Interviewer: An arginine stands on a loop of the target, just past two closely spaced prolines. That target is a DUF3343 domain-containing protein from a Syntrophomonadaceae bacterium, possibly one domain of it, and the binder is a nanobody.

The target sequence is: MNNQADGDIGSLIKLREYGVVTFMSTSSALKAERVMKAAERTFLVIPTPREISTSCGLSLKVVPEDINEFCQILREGGVDIDGVYHLSKDGRKTEVNRLNV

The starting nanobody is: QVQLQESGGGLVQAGGSLRLSCAASGTTISNLLVGWYRQAPGKEREFVAAIQITDFTYYADSVKGRFTISRDNAKNTVYLQMNSLKPEDTAVYYCAVDNFDTGSFDSTEYWGQGTQVTVSS

Structure prediction before any mutation:
Amino acid sequence: MNNQADGDIGSLIKLREYGVVTFMSTSSALKAERVMKAAERTFLVIPTPREISTSCGLSLKVVPEDINEFCQILREGGVDIDGVYHLSKDGRKTEVNRLNV
Amino acid sequence: QVQLQESGGGLVQAGGSLRLSCAASGTTISNLLVGWYRQAPGKEREFVAAIQITDFTYYADSVKGRFTISRDNAKNTVYLQMNSLKPEDTAVYYCAVDNFDTGSFDSTEYWGQGTQVTVSS
């Protein structure tokens, strides 16, 4: 089986349709980074997209298929999630849907 | 207005080392995701390494343990230290940034021009 590990983060970087998890504070976002790293999951720390209203400037970007598992791991790790969103960027437009996860 | 300039490529013997630089202008790289990619003739461009805005780093399995990505914010420059080079590392290396500017309408990738690395056996 060809492991796509060297392409996993590269593919995530380029995704125009993705999940965004927001946090109550910078410390929560940094804790989330540590928790997901320990769980060996693929994610990016990004500046919170302008289209999302939040008090914290850092968020996590994940592939859409991983959103539910990502949230479960974060909650089990004691991380307070502010919101979960699905973003779709199509040229000039960004569609943002808040998810009930 | 964002410009990336790679440098540091060249010809090196197998087992040797090179340090690539990616100097940025028109933006501050401390707020960006910066990555290195490479493309060998006849192959698709592949991910090599990336450094997040939190300084957390990622590496392709093929380079892990041999390559180190780092950032010097004072010089607005990202580096790729390549050790124990192999002929299979021969490629044009590109740096790229994803500008997750929260004030923009989409994420925009910017790419450098590339720098050739050739590793002879």

How do they meet?

Designer: Every structure and binding effect here comes from computation, with nothing measured. Numbering runs sequentially along each chain, without an antibody scheme. The arginine is target R50, and the binder's CDR3 follows target P47 and P49 to reach it. CDR2 lies against the target strand around V45 and the helix carrying E33.

Interviewer: Is the mutant with T102->P and F105->V, both in CDR3, an improvement over the start?

Designer: No, it's a predicted step backward. Binder T102 rests on target P47 and P49, while binder F105 only grazes target K89. The mutant can't be placed reliably, so neither substitution can be singled out.

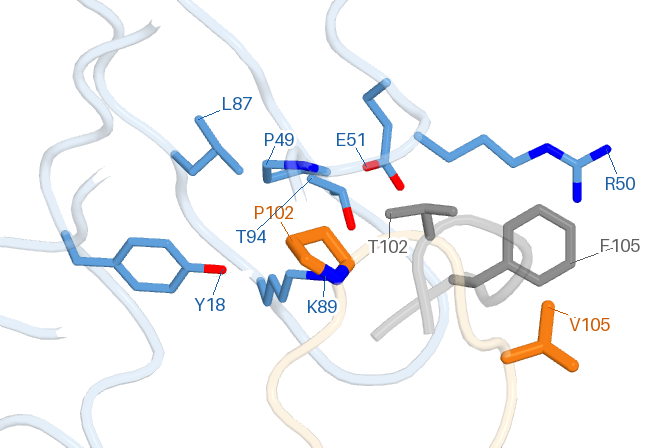
T102->P and F105->V are laid onto the earlier pose near target P49, R50 and K89, with old side chains gray, new ones orange and target residues blue. These views use one predicted model apiece and draw its polar contacts as dashes; a bond that most other predictions lack is treated as absent in the text.

Interviewer: With L33->Y, Y58->W, F100->Q and E109->D, would binding suffer?

Designer: Yes, it's expected to, and the pose becomes uncertain. In the start, binder L33 touches target I13 and L44, binder Y58 hydrogen-bonds to the target's F43 backbone, and binder F100 covers target I46 and P47. Larger rings or a polar glutamine may fit those surfaces poorly.

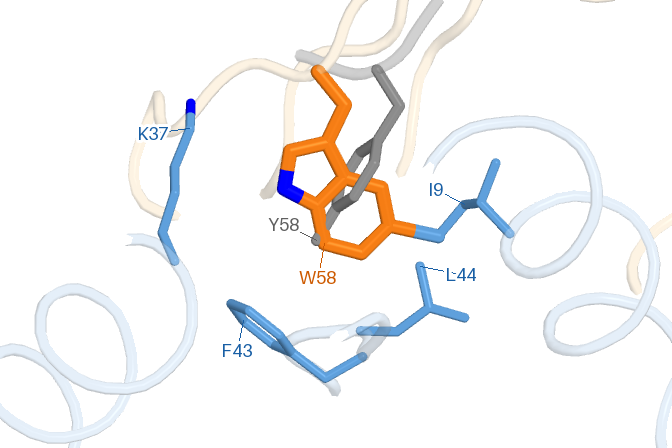
Y58->W is shown with target I9, K37, F43 and L44.

Interviewer: Up, down or flat: what does T102->P do alone?

Designer: Down, by prediction, with no dependable pose. Proline restricts the backbone and removes its amide hydrogen, which this version of CDR3 may not accommodate beside the target's prolines.

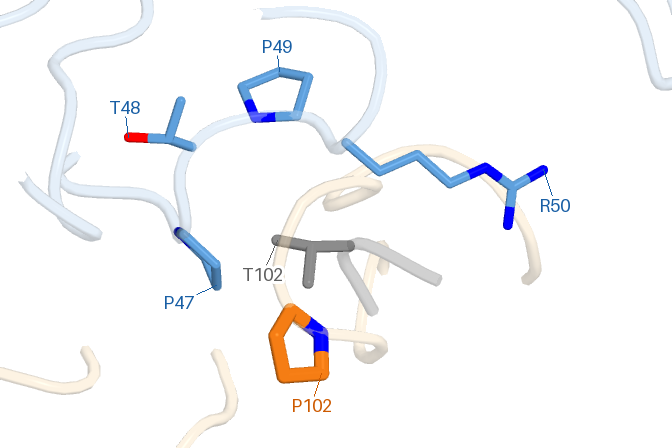
T102->P is shown beside target P47, T48, P49 and R50.

Interviewer: Following G103->D and S107->V in CDR3, how does the mutant compare with the running best?

Designer: It's predicted to bind worse. Binder G103 makes a backbone hydrogen bond to target R50, and binder S107 skims target R16. An aspartate near an arginine sounds attractive, but no trustworthy pose emerges to explain the loss.

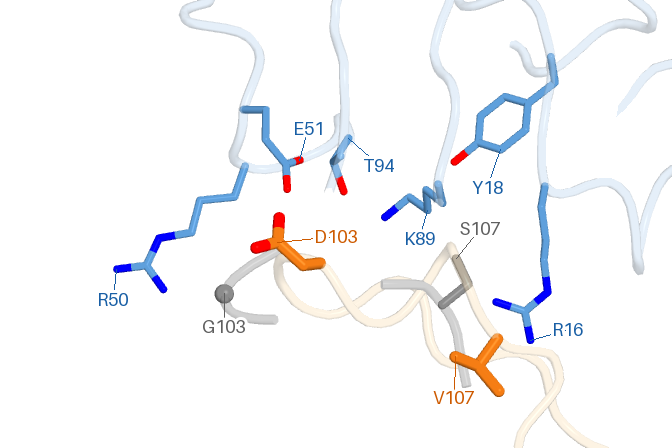
G103->D and S107->V are laid onto the earlier pose near target R16, R50 and K89.

Interviewer: Do Q52->L, T54->H, F56->H and Y58->I improve on the running best?

Designer: No, the prediction is worse, and the placement is unclear. These CDR2 substitutions replace the binder's hydrogen-bonding residues together: Q52 bonds to the target's V45 backbone, T54 to target E33, and Y58 to the target's F43 backbone. Leucine and isoleucine side chains can't form such bonds, which may contribute.

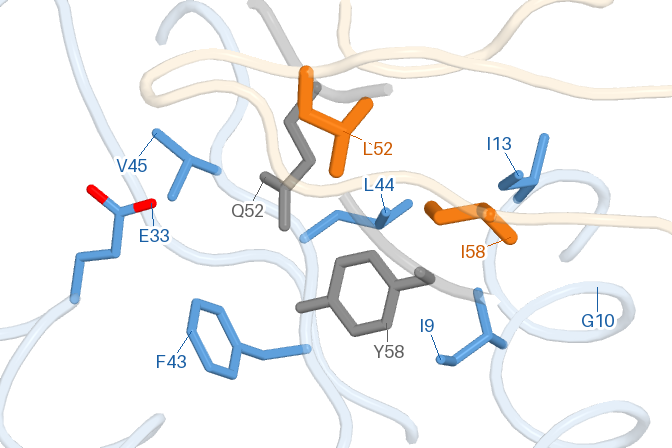
Y58->I and Q52->L are shown with target I9, F43, L44 and V45.

Interviewer: If G103->D, S104->T and S107->V are made together, does binding suffer?

Designer: Yes, in the model it does. Binder S104 has only a glancing contact with target R50. Adding threonine there fails to rescue the other two substitutions, and the pose remains unresolved.

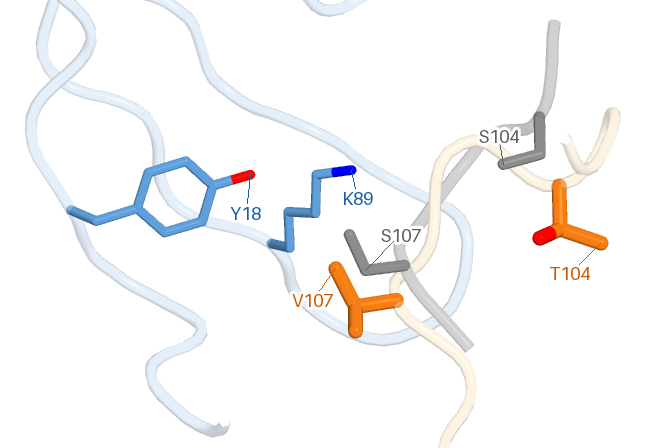
S104->T and S107->V are shown near target Y18 and K89.

Interviewer: Up, down or flat for F56->Q with S104->T?

Designer: The computed answer is down. Binder F56 leans on target E33, K37 and F43. Glutamine might seem suited to those charged neighbors, but without a credible pose the contacts offer no explanation.

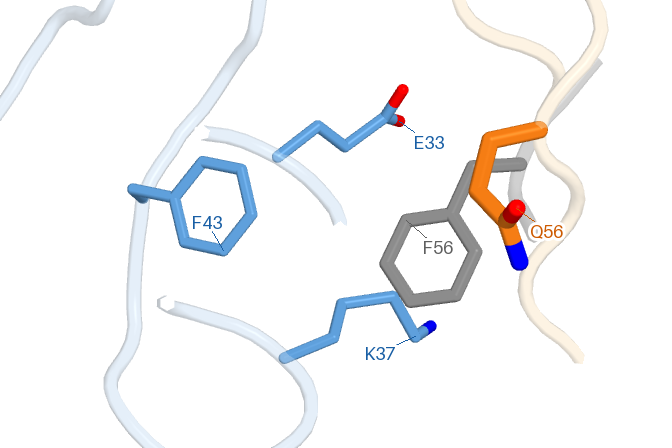
F56->Q is shown with target E33, K37 and F43.

Interviewer: How does L33->T, in CDR1, compare with the running best?

Designer: Its predicted binding is worse, and it finds no convincing position. Threonine is shorter and more polar than leucine, so it probably covers the hydrophobic target pair I13 and L44 less well. The start remains the running best.

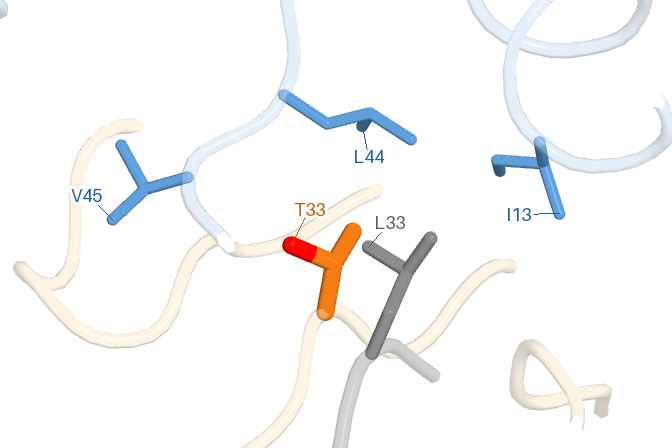
L33->T is shown with target I13, L44 and V45.

Interviewer: Is L32->K with D98->F an improvement?

Designer: Yes, a predicted improvement, and both carry forward. Binder position 32 in CDR1 has no lasting target contact before or after. Position 98 in CDR3 meets target I13 either way, but now offers that hydrophobic side chain a ring instead of a charge. That is a plausible reason, though the substitutions aren't tested separately.

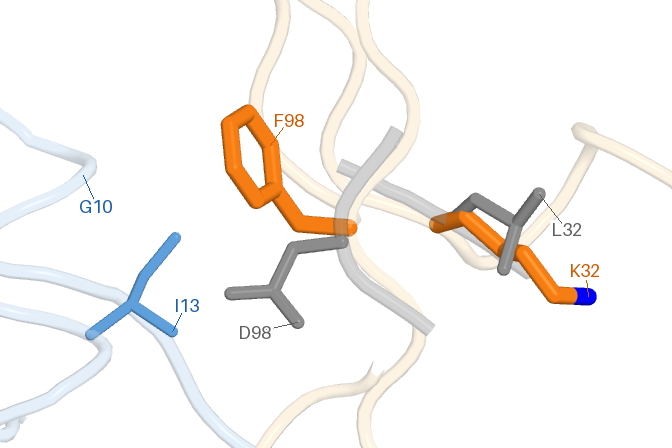
D98->F and L32->K are shown with target G10 and I13, the old binder laid onto the new pose.

Interviewer: Would binding suffer with F56->S, S104->T, F105->V and S107->V?

Designer: No, it's actually expected to improve, making this the running best. Where binder F56 lay against target E33 and R34, serine hydrogen-bonds to target E33 and K37. Binder V105 keeps the phenylalanine's contacts with target Y18, L87 and K89 and adds target S88. Binder T104 and V107 touch only lightly. The new hydrogen bonds may help, but the credit belongs to the set.

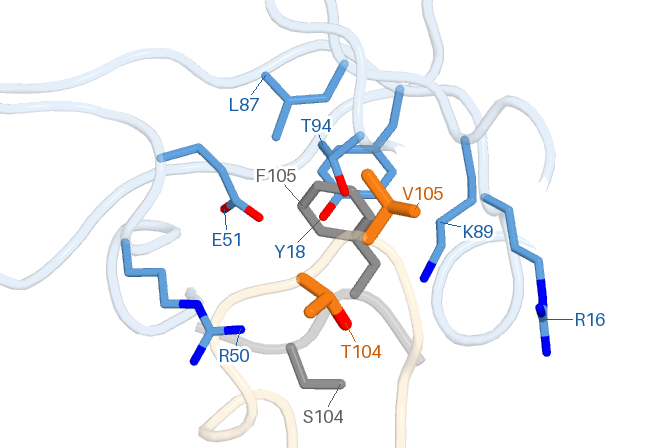
F105->V and S104->T are shown with target Y18, R50, L87, K89 and T94.

Interviewer: Up, down or flat for L33->I, I53->L and F98->V?

Designer: Down, as modelled. Binder residue 33 keeps target L44 but loses I13. Binder residue 53 keeps target V45 and I46 but loses P47 and L58. Binder V98 still reaches target I13, with a smaller side chain. All remain hydrophobic, so shape and reach seem to matter.

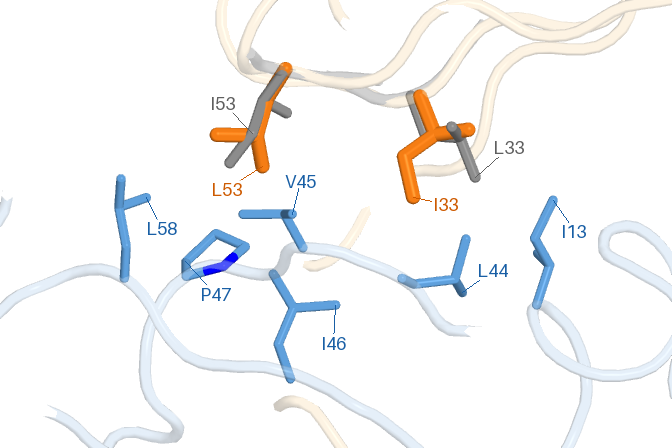
I53->L and L33->I are shown with target I13, L44, V45, I46, P47 and L58.

Interviewer: Following G103->D alone, how does the binder compare with the running best?

Designer: It's predicted to bind better, and the substitution stays. The glycine only brushes target R50 and E51, whereas aspartate forms a salt bridge with R50. Binder T54 also gains target L30, although binder D106 loses a salt bridge to target R16. The same aspartate appears in two earlier losing mutants, so its value seems to depend on the surrounding sequence.

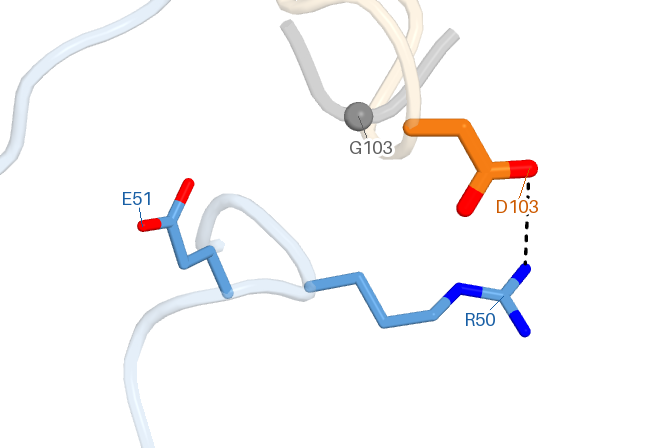
G103->D is shown with target R50 and E51.

Interviewer: Do T54->S, T102->V, D103->P and T104->D make an improvement?

Designer: No, they're a large predicted step backward, and the pose shifts. Binder S54 keeps the hydrogen bond to target E33 but loses contact with target L30 and V45. In CDR3, the salt bridge to target R50 disappears, as do the backbone hydrogen bonds to target R50 and K89. Loosening both loops at once probably explains the size of the drop.

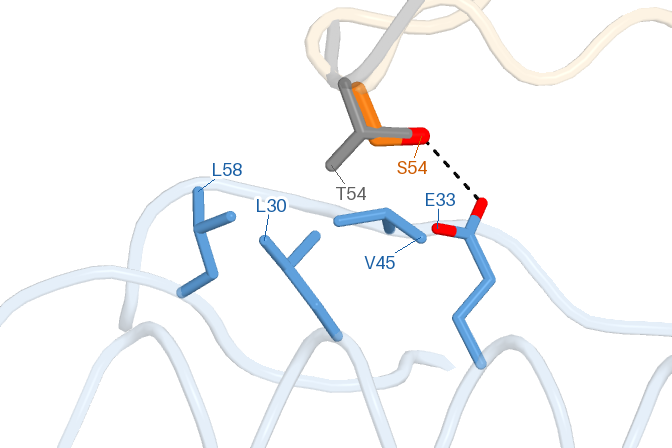
T54->S is shown with target L30, E33, V45 and L58.

Interviewer: Would T54->I, Y58->T, D106->G and V107->I hurt binding?

Designer: Yes, badly, according to the prediction. Binder I54 keeps the threonine's neighbors but has no hydroxyl for target E33, and binder G106 gives up the aspartate's salt bridge to target K89. Binder residue 58 moves from target K37 to I9, and binder I107 settles against target I13. Those nonpolar contacts apparently don't repay the lost polar ones.

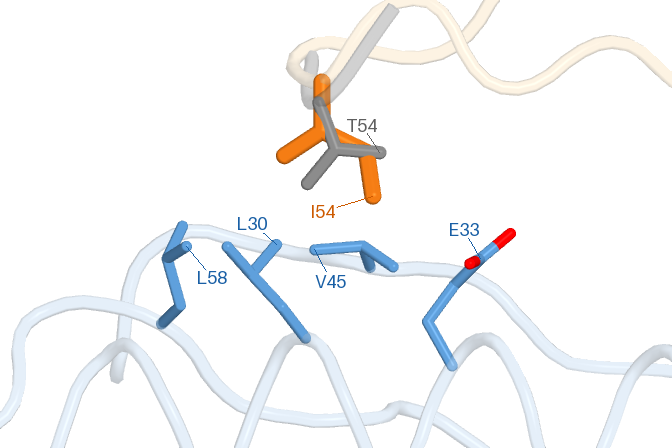
T54->I is shown with target L30, E33, V45 and L58.

Interviewer: Up, down or flat for Y58->R, F98->P and F100->L?

Designer: Sharply down in the model, with a displaced pose. Binder R58 puts a positive charge near target K37. Binder P98 still meets target I13, but L100 loses the hold that phenylalanine has on target L44, I46 and P47. CDR3's backbone hydrogen bonds to target R50 and K89 go too. Repulsion and the missing ring are both plausible causes.

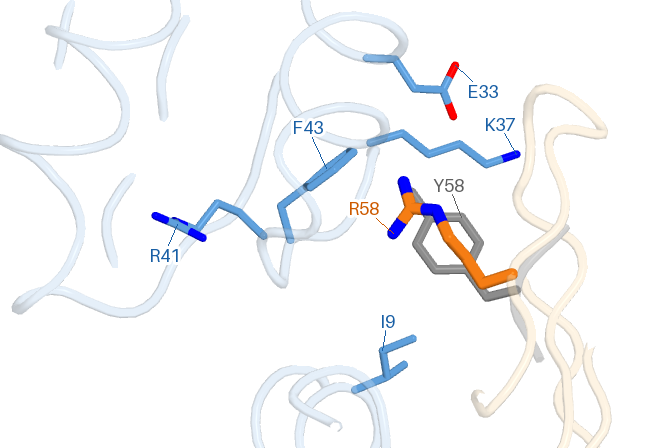
Y58->R is shown with target I9, E33, K37, R41 and F43.

Interviewer: How does the mutant with Y58->N, N99->E and T102->P compare?

Designer: It's expected to bind better, and it becomes the running best. Binder residue 58 trades target K37 for D6 and I9, while residue 99 makes no persistent contact either way. Binder P102 keeps the threonine's contact with target P47 and its backbone hydrogen bond with target R50, and binder F100 gains target P49. Proline is unfavorable in the starting loop but may suit this altered one, though its own contribution isn't isolated.

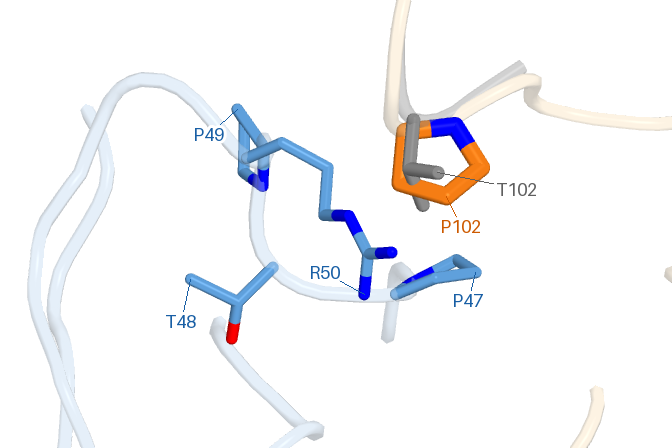
T102->P is shown with target P47, T48, P49 and R50.

Interviewer: Is T54->I with P102->Y an improvement over the running best?

Designer: No, it's predicted to be far worse. Isoleucine at binder position 54 again forfeits the hydrogen bond to target E33. Binder Y102 keeps the backbone bond to target R50, but leaves target P47 to lie against the arginine. Both mutants containing I54 fall steeply, which suggests that the hydroxyl matters, although each has other substitutions.

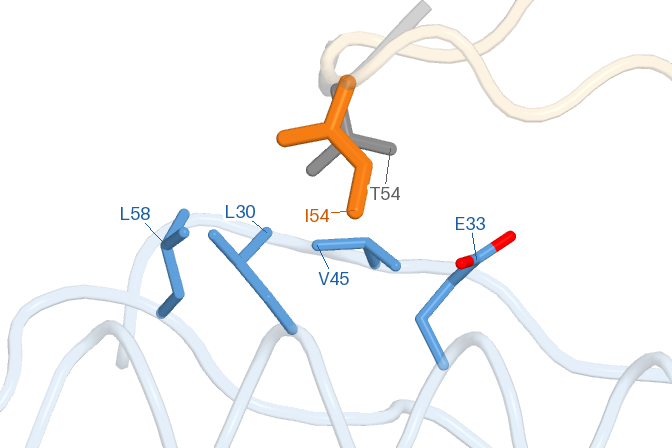
T54->I is shown among target L30, E33, V45 and L58.

Interviewer: Which design comes out best overall?

Designer: The one that adds Y58->N, N99->E and T102->P to the substitutions already kept: L32->K, D98->F, F56->S, S104->T, F105->V, S107->V and G103->D. It's predicted to bind far better than the start, with a confidently modelled interface.

Its sequence is: QVQLQESGGGLVQAGGSLRLSCAASGTTISNKLVGWYRQAPGKEREFVAAIQITDSTNYADSVKGRFTISRDNAKNTVYLQMNSLKPEDTAVYYCAVFEFDPDTVDVTEYWGQGTQVTVSS

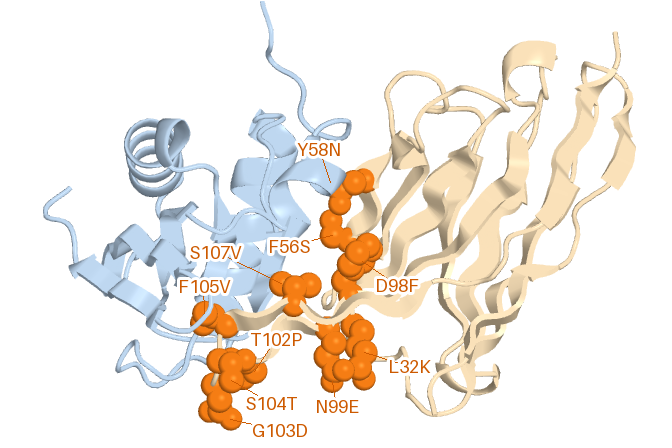
The final complex shows the target in pale blue, the binder in pale orange and the side chains that differ from the start as orange spheres.

Interviewer: What does this target want from a binder?

Designer: The predictions favor well-fitted hydrophobic side chains across the middle of the site: binder L33 and F98 on target I13, binder I53 on target V45, I46 and L58, and binder F100 on target I46, P47 and P49. Binder V105 fits against target P49 and L87.

Around these they favor polar partners. Binder Q52 hydrogen-bonds to the target backbone at F43 and V45. Binder T54 offers a hydroxyl to target E33 while touching target L30 and V45, with a small S56 nearby. Binder D103, D106 and E109 pair with target R50, K89 and K14 respectively, and the backbone at binder P102 and T104 bonds to target R50 and K89.

They disfavor shortening or reshaping the hydrophobic side chains at binder 33 and 53, losing the ring at 100 or the hydroxyl at 54, removing the acids at 103 and 106, and placing a positive charge near target K37. Most of that evidence comes from combined substitutions. Context matters too, since binder P102 and D103 feature in predicted gains only after other positions have changed.